# Tuning an antibody Fv against a zinc-finger protein

The target was a transcription factor zinc-finger domain-containing protein from Pseudonocardiaceae. The site occupied by the starting antibody Fv spanned a short helix, several strands and the neighbouring loops.

Target sequence: MTTLDTCPHCGTSQLGSRIPTEQRLAYGGASHYSRTLGVEIPGVYDGVLYWRCPDCGGRWHRFPPGHHLRQRAEPYVGVGIR

Starting Fv: VH: QVQLQESGPGLVKPSETLSLTCTVSGGPVLNPDHSLGWIRQPPGKGLEWIGSIFHNGITLYNPSLKSRVTISVDTSKNQFSLKMNSMTAADTAVYYCARGRLGGSGDRLHRGPGYFNYWGQGTLVTVSS VL: QSALTQPPSVSGAPGQRVAISCTGSSANISPDNYVHWYQQLPRTAPKLLIYGNSNRASGVPDRFSGSQSGTSASLVITGLQPEDEADYFCQSYDSSLSSTVFGTGTKVTVL

Predicted starting complex, target first:
Amino acid sequence: MTTLDTCPHCGTSQLGSRIPTEQRLAYGGASHYSRTLGVEIPGVYDGVLYWRCPDCGGRWHRFPPGHHLRQRAEPYVGVGIR
Amino acid sequence: QVQLQESGPGLVKPSETLSLTCTVSGGPVLNPDHSLGWIRQPPGKGLEWIGSIFHNGITLYNPSLKSRVTISVDTSKNQFSLKMNSMTAADTAVYYCARGRLGGSGDRLHRGPGYFNYWGQGTLVTVSS
Amino acid sequence: QSALTQPPSVSGAPGQRVAISCTGSSANISPDNYVHWYQQLPRTAPKLLIYGNSNRASGVPDRFSGSQSGTSASLVITGLQPEDEADYFCQSYDSSLSSTVFGTGTKVTVL
């Protein structure tokens, strides 16, 4: 899973507040919370289908080209968006 | 769609252990994008987070309850459970199971259990004295 | 004793606007620490209404809106309807308590 640190549209950092050390294992060892909004579309995929910036509202793909969920996300993210 | 349903006894004696089970339908109980939580609501009062379990098996608990709470998952039955020891009258409440959403990017980022977008109907547990 | 304080009740006539405040502290409401909102109809489970300060959950009408400023958040209902009569709770993470916290709750009455 690729780490995303900045919004590809507005460049704003997606790094949030620090996770207390005692809680980091629950989050896979991450050191900070994310500011990025994961978007779930009921009936399409039971999970995060794409990302949304809390600052500019810009949307981008979670899944790489060729992934079966990438195509399902296209109507929501927009054609040609990375 | 995903649905959650609590099951377990409605009456527990003081000092005994509460055991509740939540059955998940319409999707797998474990998912890397979600956490599973228990929340309670005393009659006529507000909501209190009890704890959550994550897809990697790690649990986080409300520190005020941590010493007497255990949350676990049974993937073969698509269920997760709550055990709460040493029940008292103050523990009388409606108990909800819920599924919470995790965010993610970069260093695997979340805000605690996040928010809970699926809830069970709730089950009243009365601790008789 | 709740880390997030809400007015106990608000009321409005059908078609009016009501606003519900959620007052916290830097430990639980900040630009880096989102507020979520739930609607609880009588004798039902809470239902997610707003997440990430201002994003409506699926199926939530656009007459519901949320915002965050400083250490406070607000839920606004415009065009109030009879089915909006419910309890409303805010929720966030509190770093000083190391816990998810819910607001004290607000009963909305439709007159």

All structures were computed, and each change in binding reports how a structure prediction model rated that variant's interface, with nothing measured. Residues are numbered sequentially along each chain, not by an antibody scheme.

At the outset, heavy Phe54, Ile58 and Leu60 rested on the target's helix, while heavy Arg99 and Arg101 paired with target Glu40.

## Step 1: light G52N

Light Gly52, in CDR-L2, grazed target Leu37. With asparagine there, the modelled interaction got weaker, and the starting design remained the running best. The new residue only brushed target Gly38, so it may have cost backbone freedom for little return.

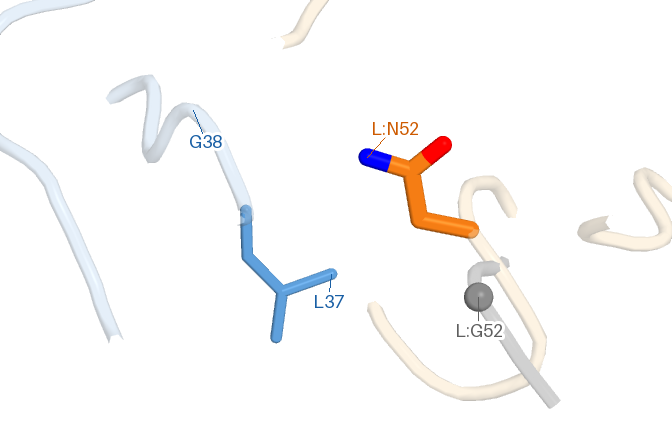
Light G52N near target Leu37 and Gly38, with the old residue gray, the new one orange and the target blue. These views use one predicted model apiece and draw its polar contacts as dashes; some don't hold up in repeat predictions, and the text doesn't count them.

## Step 2: heavy R108S + G112S

In CDR-H3, heavy Arg108 lay against target Met1, and heavy Gly112 skimmed target Tyr27 and Tyr33. Predicted binding improved, making this the running best.

The pose shifted, and heavy Ser108 hydrogen-bonded to target Arg62, while heavy Ser112 added no contact. Heavy His110 now reached target Thr36 and Trp51. Removing a positive charge near a target arginine may have helped, although neither mutation was tested alone.

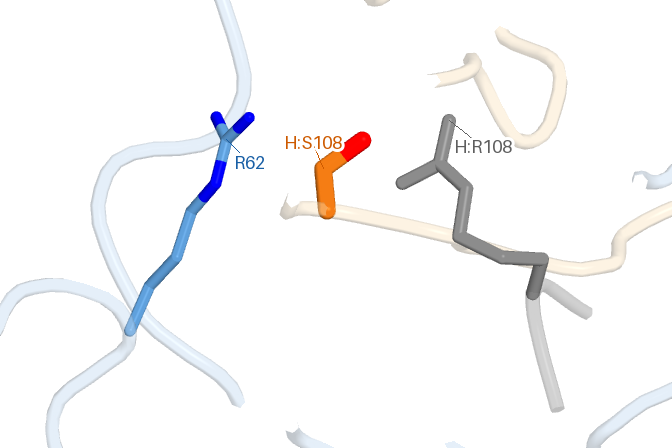
Heavy R108S beside target Arg62, with the old binder laid onto the new pose.

## Step 3: heavy Y115L

Heavy Tyr115, also in CDR-H3, made only glancing contact with target Gly38. Leucine was superior by the score and was carried forward. It had no lasting target contact, but heavy Asp33 moved from target Gly47 and the Val48 backbone to Tyr45, suggesting an indirect benefit.

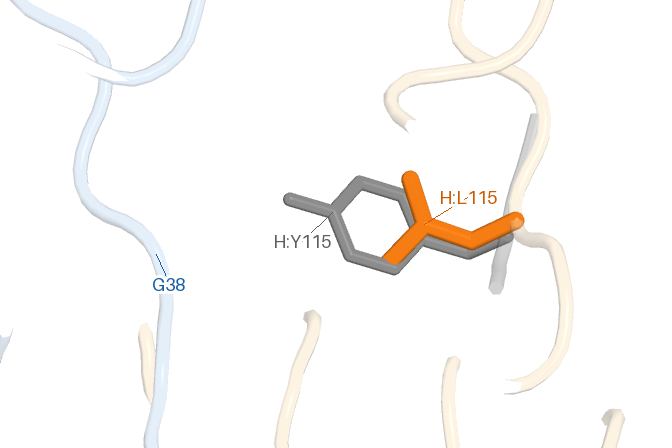
Heavy Y115L near target Gly38.

## Step 4: heavy L36R + R101P, light Y34V

Heavy Leu36 had no steady target partner, heavy Arg101 formed a salt bridge with target Glu40, and light Tyr34 engaged target Arg35 and Leu37. The combination was predicted to diminish binding and was dropped.

None of the new residues kept hold of the target. The lost contacts could explain the decline, as could a loop constrained by proline or a charge at a probably inward-facing position.

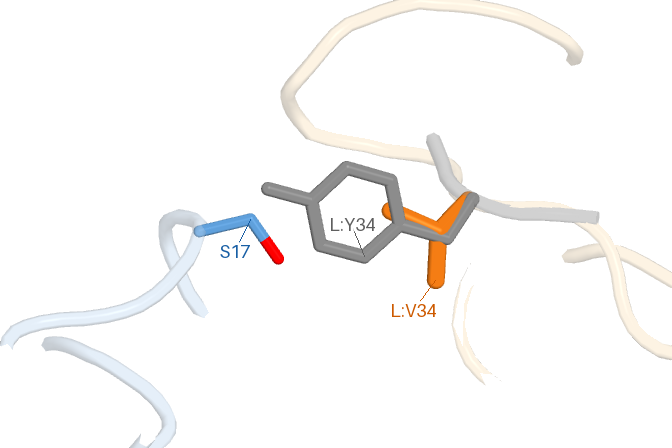
Light Y34V and target Ser17, with the old binder superimposed on the new pose.

## Step 5: heavy G104H + L109R + S112G

Heavy Gly104 brushed target Arg62, heavy Leu109 leaned on target Tyr27, and heavy Ser112 skimmed target Tyr27 and Tyr33. The modelled interaction became far weaker, so the running best stood.

In a shifted pose, heavy His104 met target Trp51, heavy Arg109 lost contact, and heavy Gly112 stayed peripheral. Giving up a hydrophobic contact with an aromatic ring was one plausible cost.

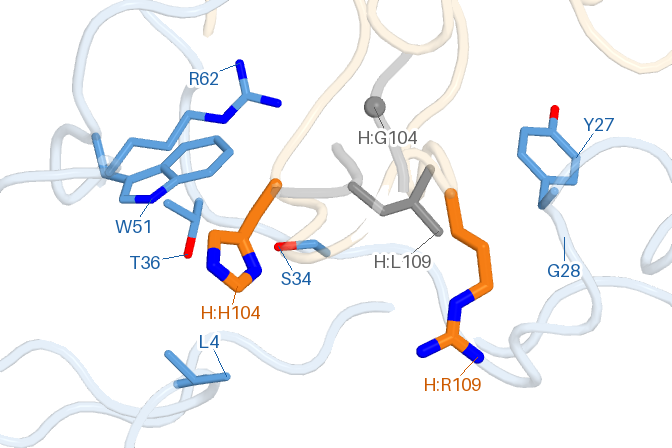
Heavy L109R and G104H among target Tyr27, Trp51 and Arg62.

## Step 6: heavy R101I, light Y34V + S98T

Heavy Arg101 still paired with target Glu40, light Tyr34 lay against target Arg35 and Leu37, and the backbone of light Ser98 hydrogen-bonded to target Gln23. By the model, the variant was more likely to bind, and it became the running best.

The pose moved, bringing heavy Ile101 against target Glu40 and Val48, and light Val34 against target Arg35 and Pro54. Light Thr98 kept the hydrogen bond and added target Pro20. Nonpolar packing may have outweighed the lost salt bridge. Light Y34V had also appeared in step 4, so it did not decide the outcome by itself.

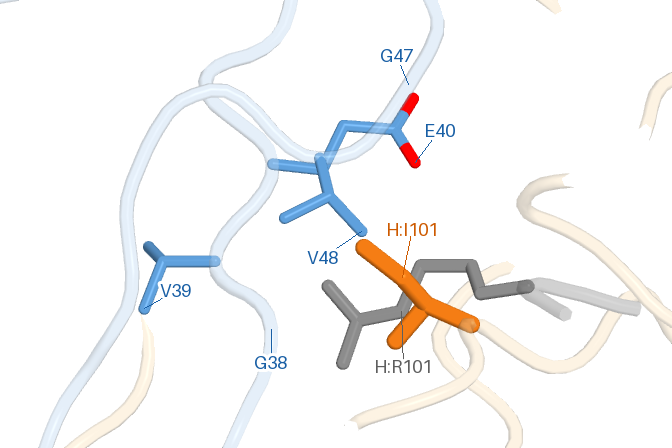
Heavy R101I with target Gly38, Glu40 and Val48.

## Step 7: heavy R99L + S105L, light N53D

Heavy Arg99 formed salt bridges with target Glu40 and Asp46, heavy Ser105 sat against target Thr36 and Trp51, and light Asn53 grazed target Pro54. Predicted binding was sharply reduced, and the mutations were discarded.

The model could not place this variant reliably, so its contacts were unknown. With heavy Arg101 already gone, losing the remaining arginine at the acidic patch was a likely contributor.

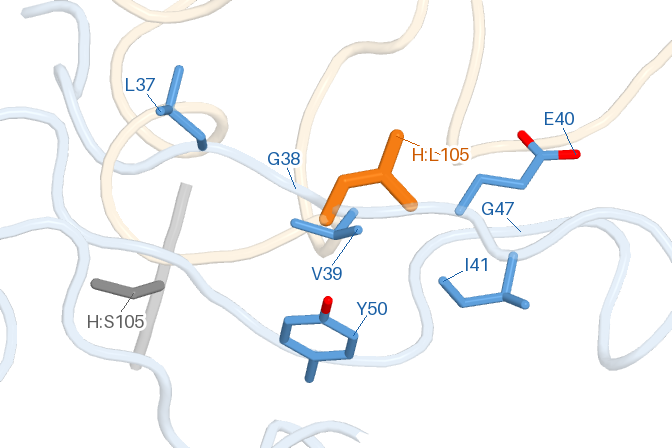
Heavy S105L, laid onto the earlier design's pose, with target Leu37, Glu40 and Tyr50.

## Step 8: heavy H110L + R111N

Heavy His110 lightly touched target Trp51 and nearby residues. Heavy Arg111 paired with target Asp5 and contacted target Ala30, Tyr33 and the Ser34 backbone. Predicted binding was essentially unchanged, and the running best was retained.

Heavy Leu110 settled against target Trp51, while heavy Asn111 kept the backbone bond and gained a hydrogen bond to target His32. These gains may have offset the lost salt bridge.

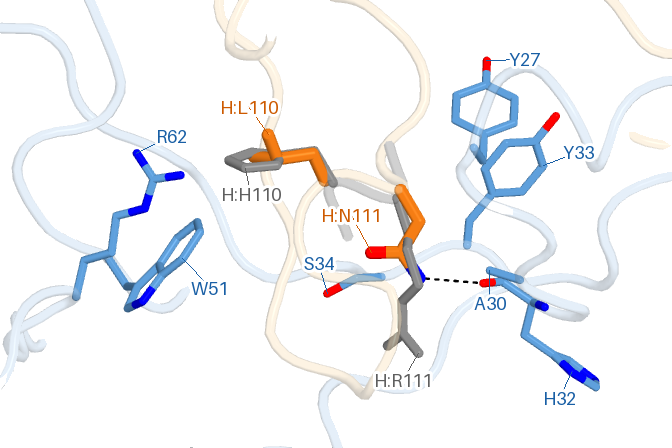
Heavy R111N and H110L with target His32, Ser34 and Trp51.

## Step 9: heavy S105A

Heavy Ser105, resting on target Thr36 and Trp51, lost its hydroxyl. The variant scored about level and was not kept. Alanine contacted target Leu4 instead, suggesting that the hydroxyl was dispensable.

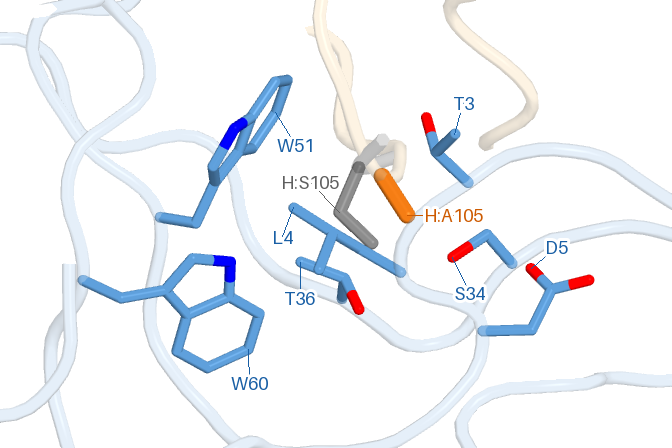
Heavy S105A near target Leu4, Thr36 and Trp51.

## Step 10: heavy I58E

Heavy Ile58, in CDR-H2, covered target Leu25 and Ala26. With glutamate the modelled interaction held steady, and isoleucine stayed. Glutamate touched the same residues, perhaps using its methylene groups while its charge faced solvent.

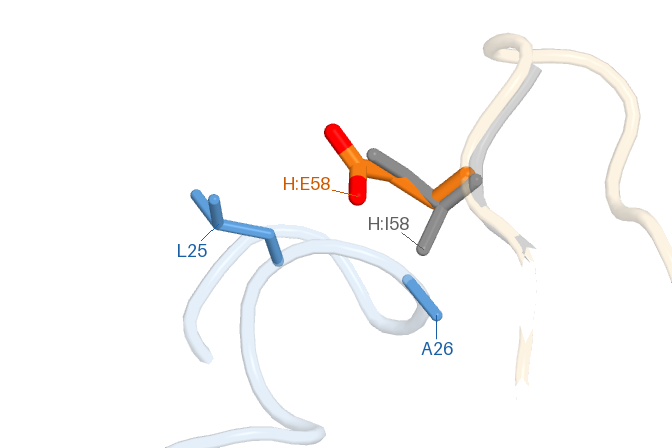
Heavy I58E beside target Leu25 and Ala26.

## Step 11: heavy L115Y

Heavy Leu115, which lacked a stable target contact, reverted to tyrosine. This was predicted to boost binding and gave a new running best.

Tyrosine now hydrogen-bonded to the backbone of target Gly38, which it had merely grazed before step 3. The pose shift in step 6 had probably brought that bond within reach. A side chain's value can thus change with its surroundings.

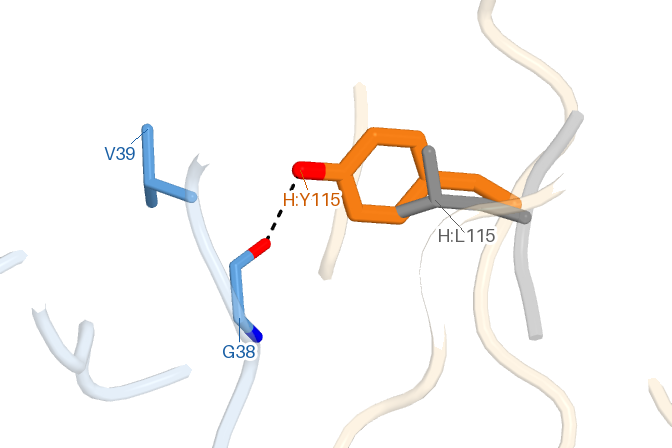
Heavy L115Y with target Gly38 and Val39.

## Step 12: heavy L60N, light N53F

Heavy Leu60 lay across target Gln23, Ala26 and Tyr27, and light Asn53 hydrogen-bonded to the backbone of target Pro54. The model found the variant about as likely to bind, leaving the running best in place.

Heavy Asn60 retained only target Gln23, and light Phe53 lost the hydrogen bond. A new bond from the heavy Thr59 backbone to target Gln23 may have compensated.

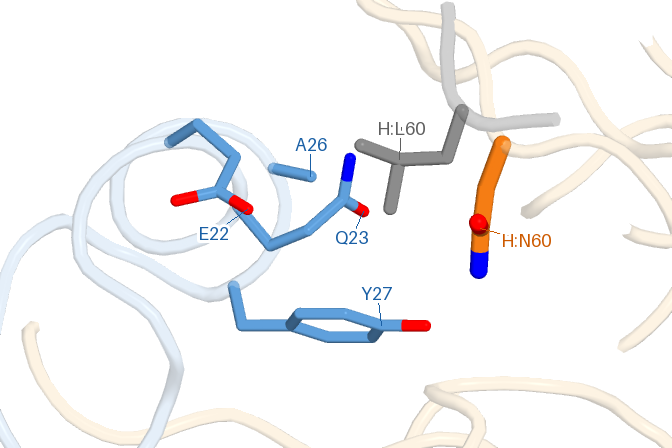
Heavy L60N beside target Gln23, Ala26 and Tyr27.

## Step 13: heavy G26Y + R111H + Y115F

Heavy Gly26 had no regular target contact, heavy Arg111 made backbone hydrogen bonds with target Tyr27 and Ser34, and heavy Tyr115 bonded to target Gly38. The variant was inferior by the score and was set aside.

Heavy Tyr26 found no partner, while heavy His111 and Phe115 only brushed target Tyr33 and Gly38, respectively. The lost hydrogen bonds probably mattered, though their separate costs were unresolved.

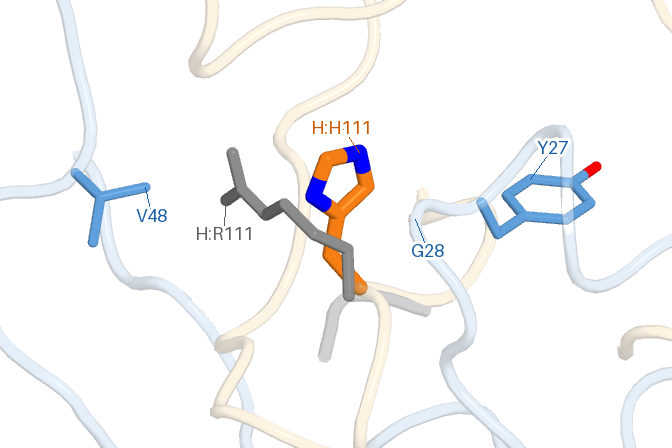
Heavy R111H with target Tyr27, Gly28 and Val48.

## Step 14: heavy S105E, light G52T

Heavy Ser105 now skimmed target Ser34 and Trp51, and light Gly52 grazed target Leu37 and Pro54. Predicted binding fell steeply, and neither mutation was kept.

The pose shifted, neither new residue held a contact, and heavy Phe54 and Leu60 lost packing on the target's helix. Larger side chains at these close approaches may have displaced the Fv.

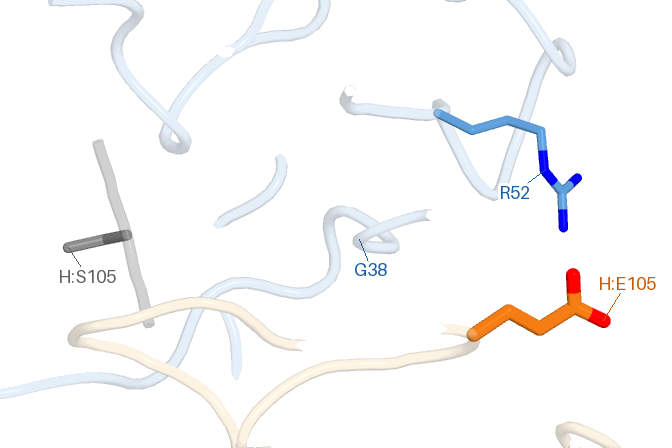
Heavy S105E with target Gly38 and Arg52, the old binder overlaid on the new pose.

## Step 15: heavy S108E, light G52E + S95T

Each old residue made faint contact: heavy Ser108 with target Gly28, light Gly52 with target Leu37 and Pro54, and light Ser95 with target Ser17, Arg18 and Pro20. By the model, this variant was far less likely to bind, and it was rejected.

Light Glu52 met target Leu37 and hydrogen-bonded to target Gly38, but heavy Glu108 had no partner and light Thr95 just reached target Tyr33. CDR-H3 lost backbone bonds to target Ala30 and Ser34, which may have outweighed the local gain.

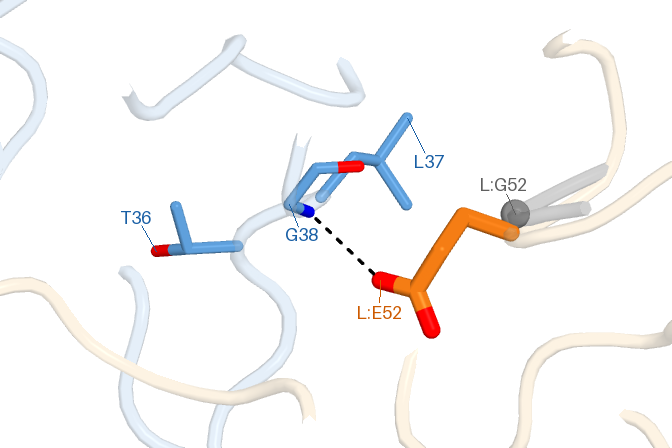
Light G52E with target Thr36, Leu37 and Gly38, the old binder laid onto the new pose.

## Step 16: heavy G104S + S112R + P113I

The backbone of heavy Gly104 bonded to target Ser34 and Thr36, heavy Ser112 engaged target Tyr33 and Ser34, and heavy Pro113 nestled against target Tyr27 and Tyr33. The modelled interaction got much weaker, and the running best was unchanged.

Heavy Arg112 extended its contacts to target Arg35, but heavy Ser104 and Ile113 only grazed target Trp51 and Tyr27, respectively. Glycine and proline probably supported a loop shape that extra side-chain contacts could not replace.

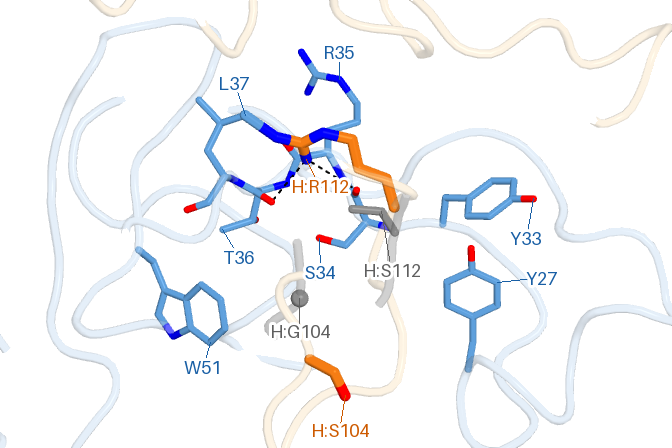
Heavy S112R and G104S among target Tyr33, Ser34, Arg35 and Trp51.

## The resulting design: heavy R101I + R108S + G112S, light Y34V + S98T

The overall best design came from step 11. Its predicted binding was far better than that of the start, and its interface was modelled with confidence.

Final Fv: VH: QVQLQESGPGLVKPSETLSLTCTVSGGPVLNPDHSLGWIRQPPGKGLEWIGSIFHNGITLYNPSLKSRVTISVDTSKNQFSLKMNSMTAADTAVYYCARGILGGSGDSLHRSPGYFNYWGQGTLVTVSS VL: QSALTQPPSVSGAPGQRVAISCTGSSANISPDNVVHWYQQLPRTAPKLLIYGNSNRASGVPDRFSGSQSGTSASLVITGLQPEDEADYFCQSYDSSLTSTVFGTGTKVTVL

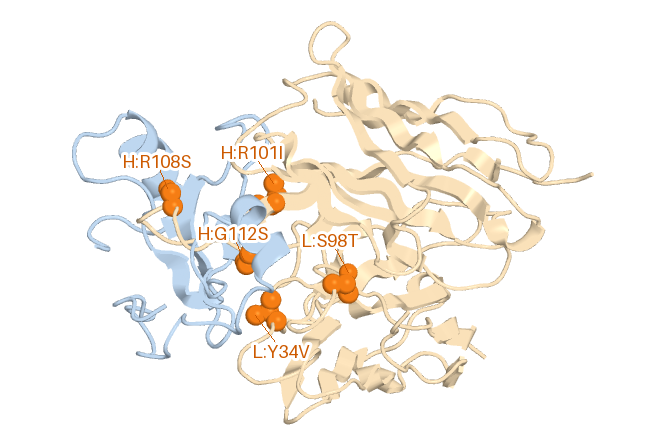
The final complex, with the target pale blue, the binder pale orange and side chains that differ from the start as orange spheres.

## What this target wants from a binder

The predictions favored a CDR-H3 whose backbone bonded to target Tyr27, Ala30, Ser34 and Thr36, with glycine at heavy 104, proline at 113 and serines at 108 and 112. At target Glu40 they favored arginine at heavy 99 beside isoleucine at 101. These preferences came from grouped mutations. Heavy Tyr115 was tested alone and was preferred once it could hydrogen-bond to target Gly38.

Around this core, heavy Asp33 paired with target Arg62, heavy Phe54 covered the target's helix, and light Tyr51 and Asn55 held target Arg52, though none was varied. Light Val34 and Thr98 came in with a favored combination, while heavy 58 and 60 tolerated polar replacements.

The predictions argued against replacing light Gly52, since every variant that did so scored lower. They also disfavored combinations that put large side chains at heavy 105, removed the charge at heavy 99, or gained side-chain contacts at the expense of the CDR-H3 backbone's hydrogen bonds.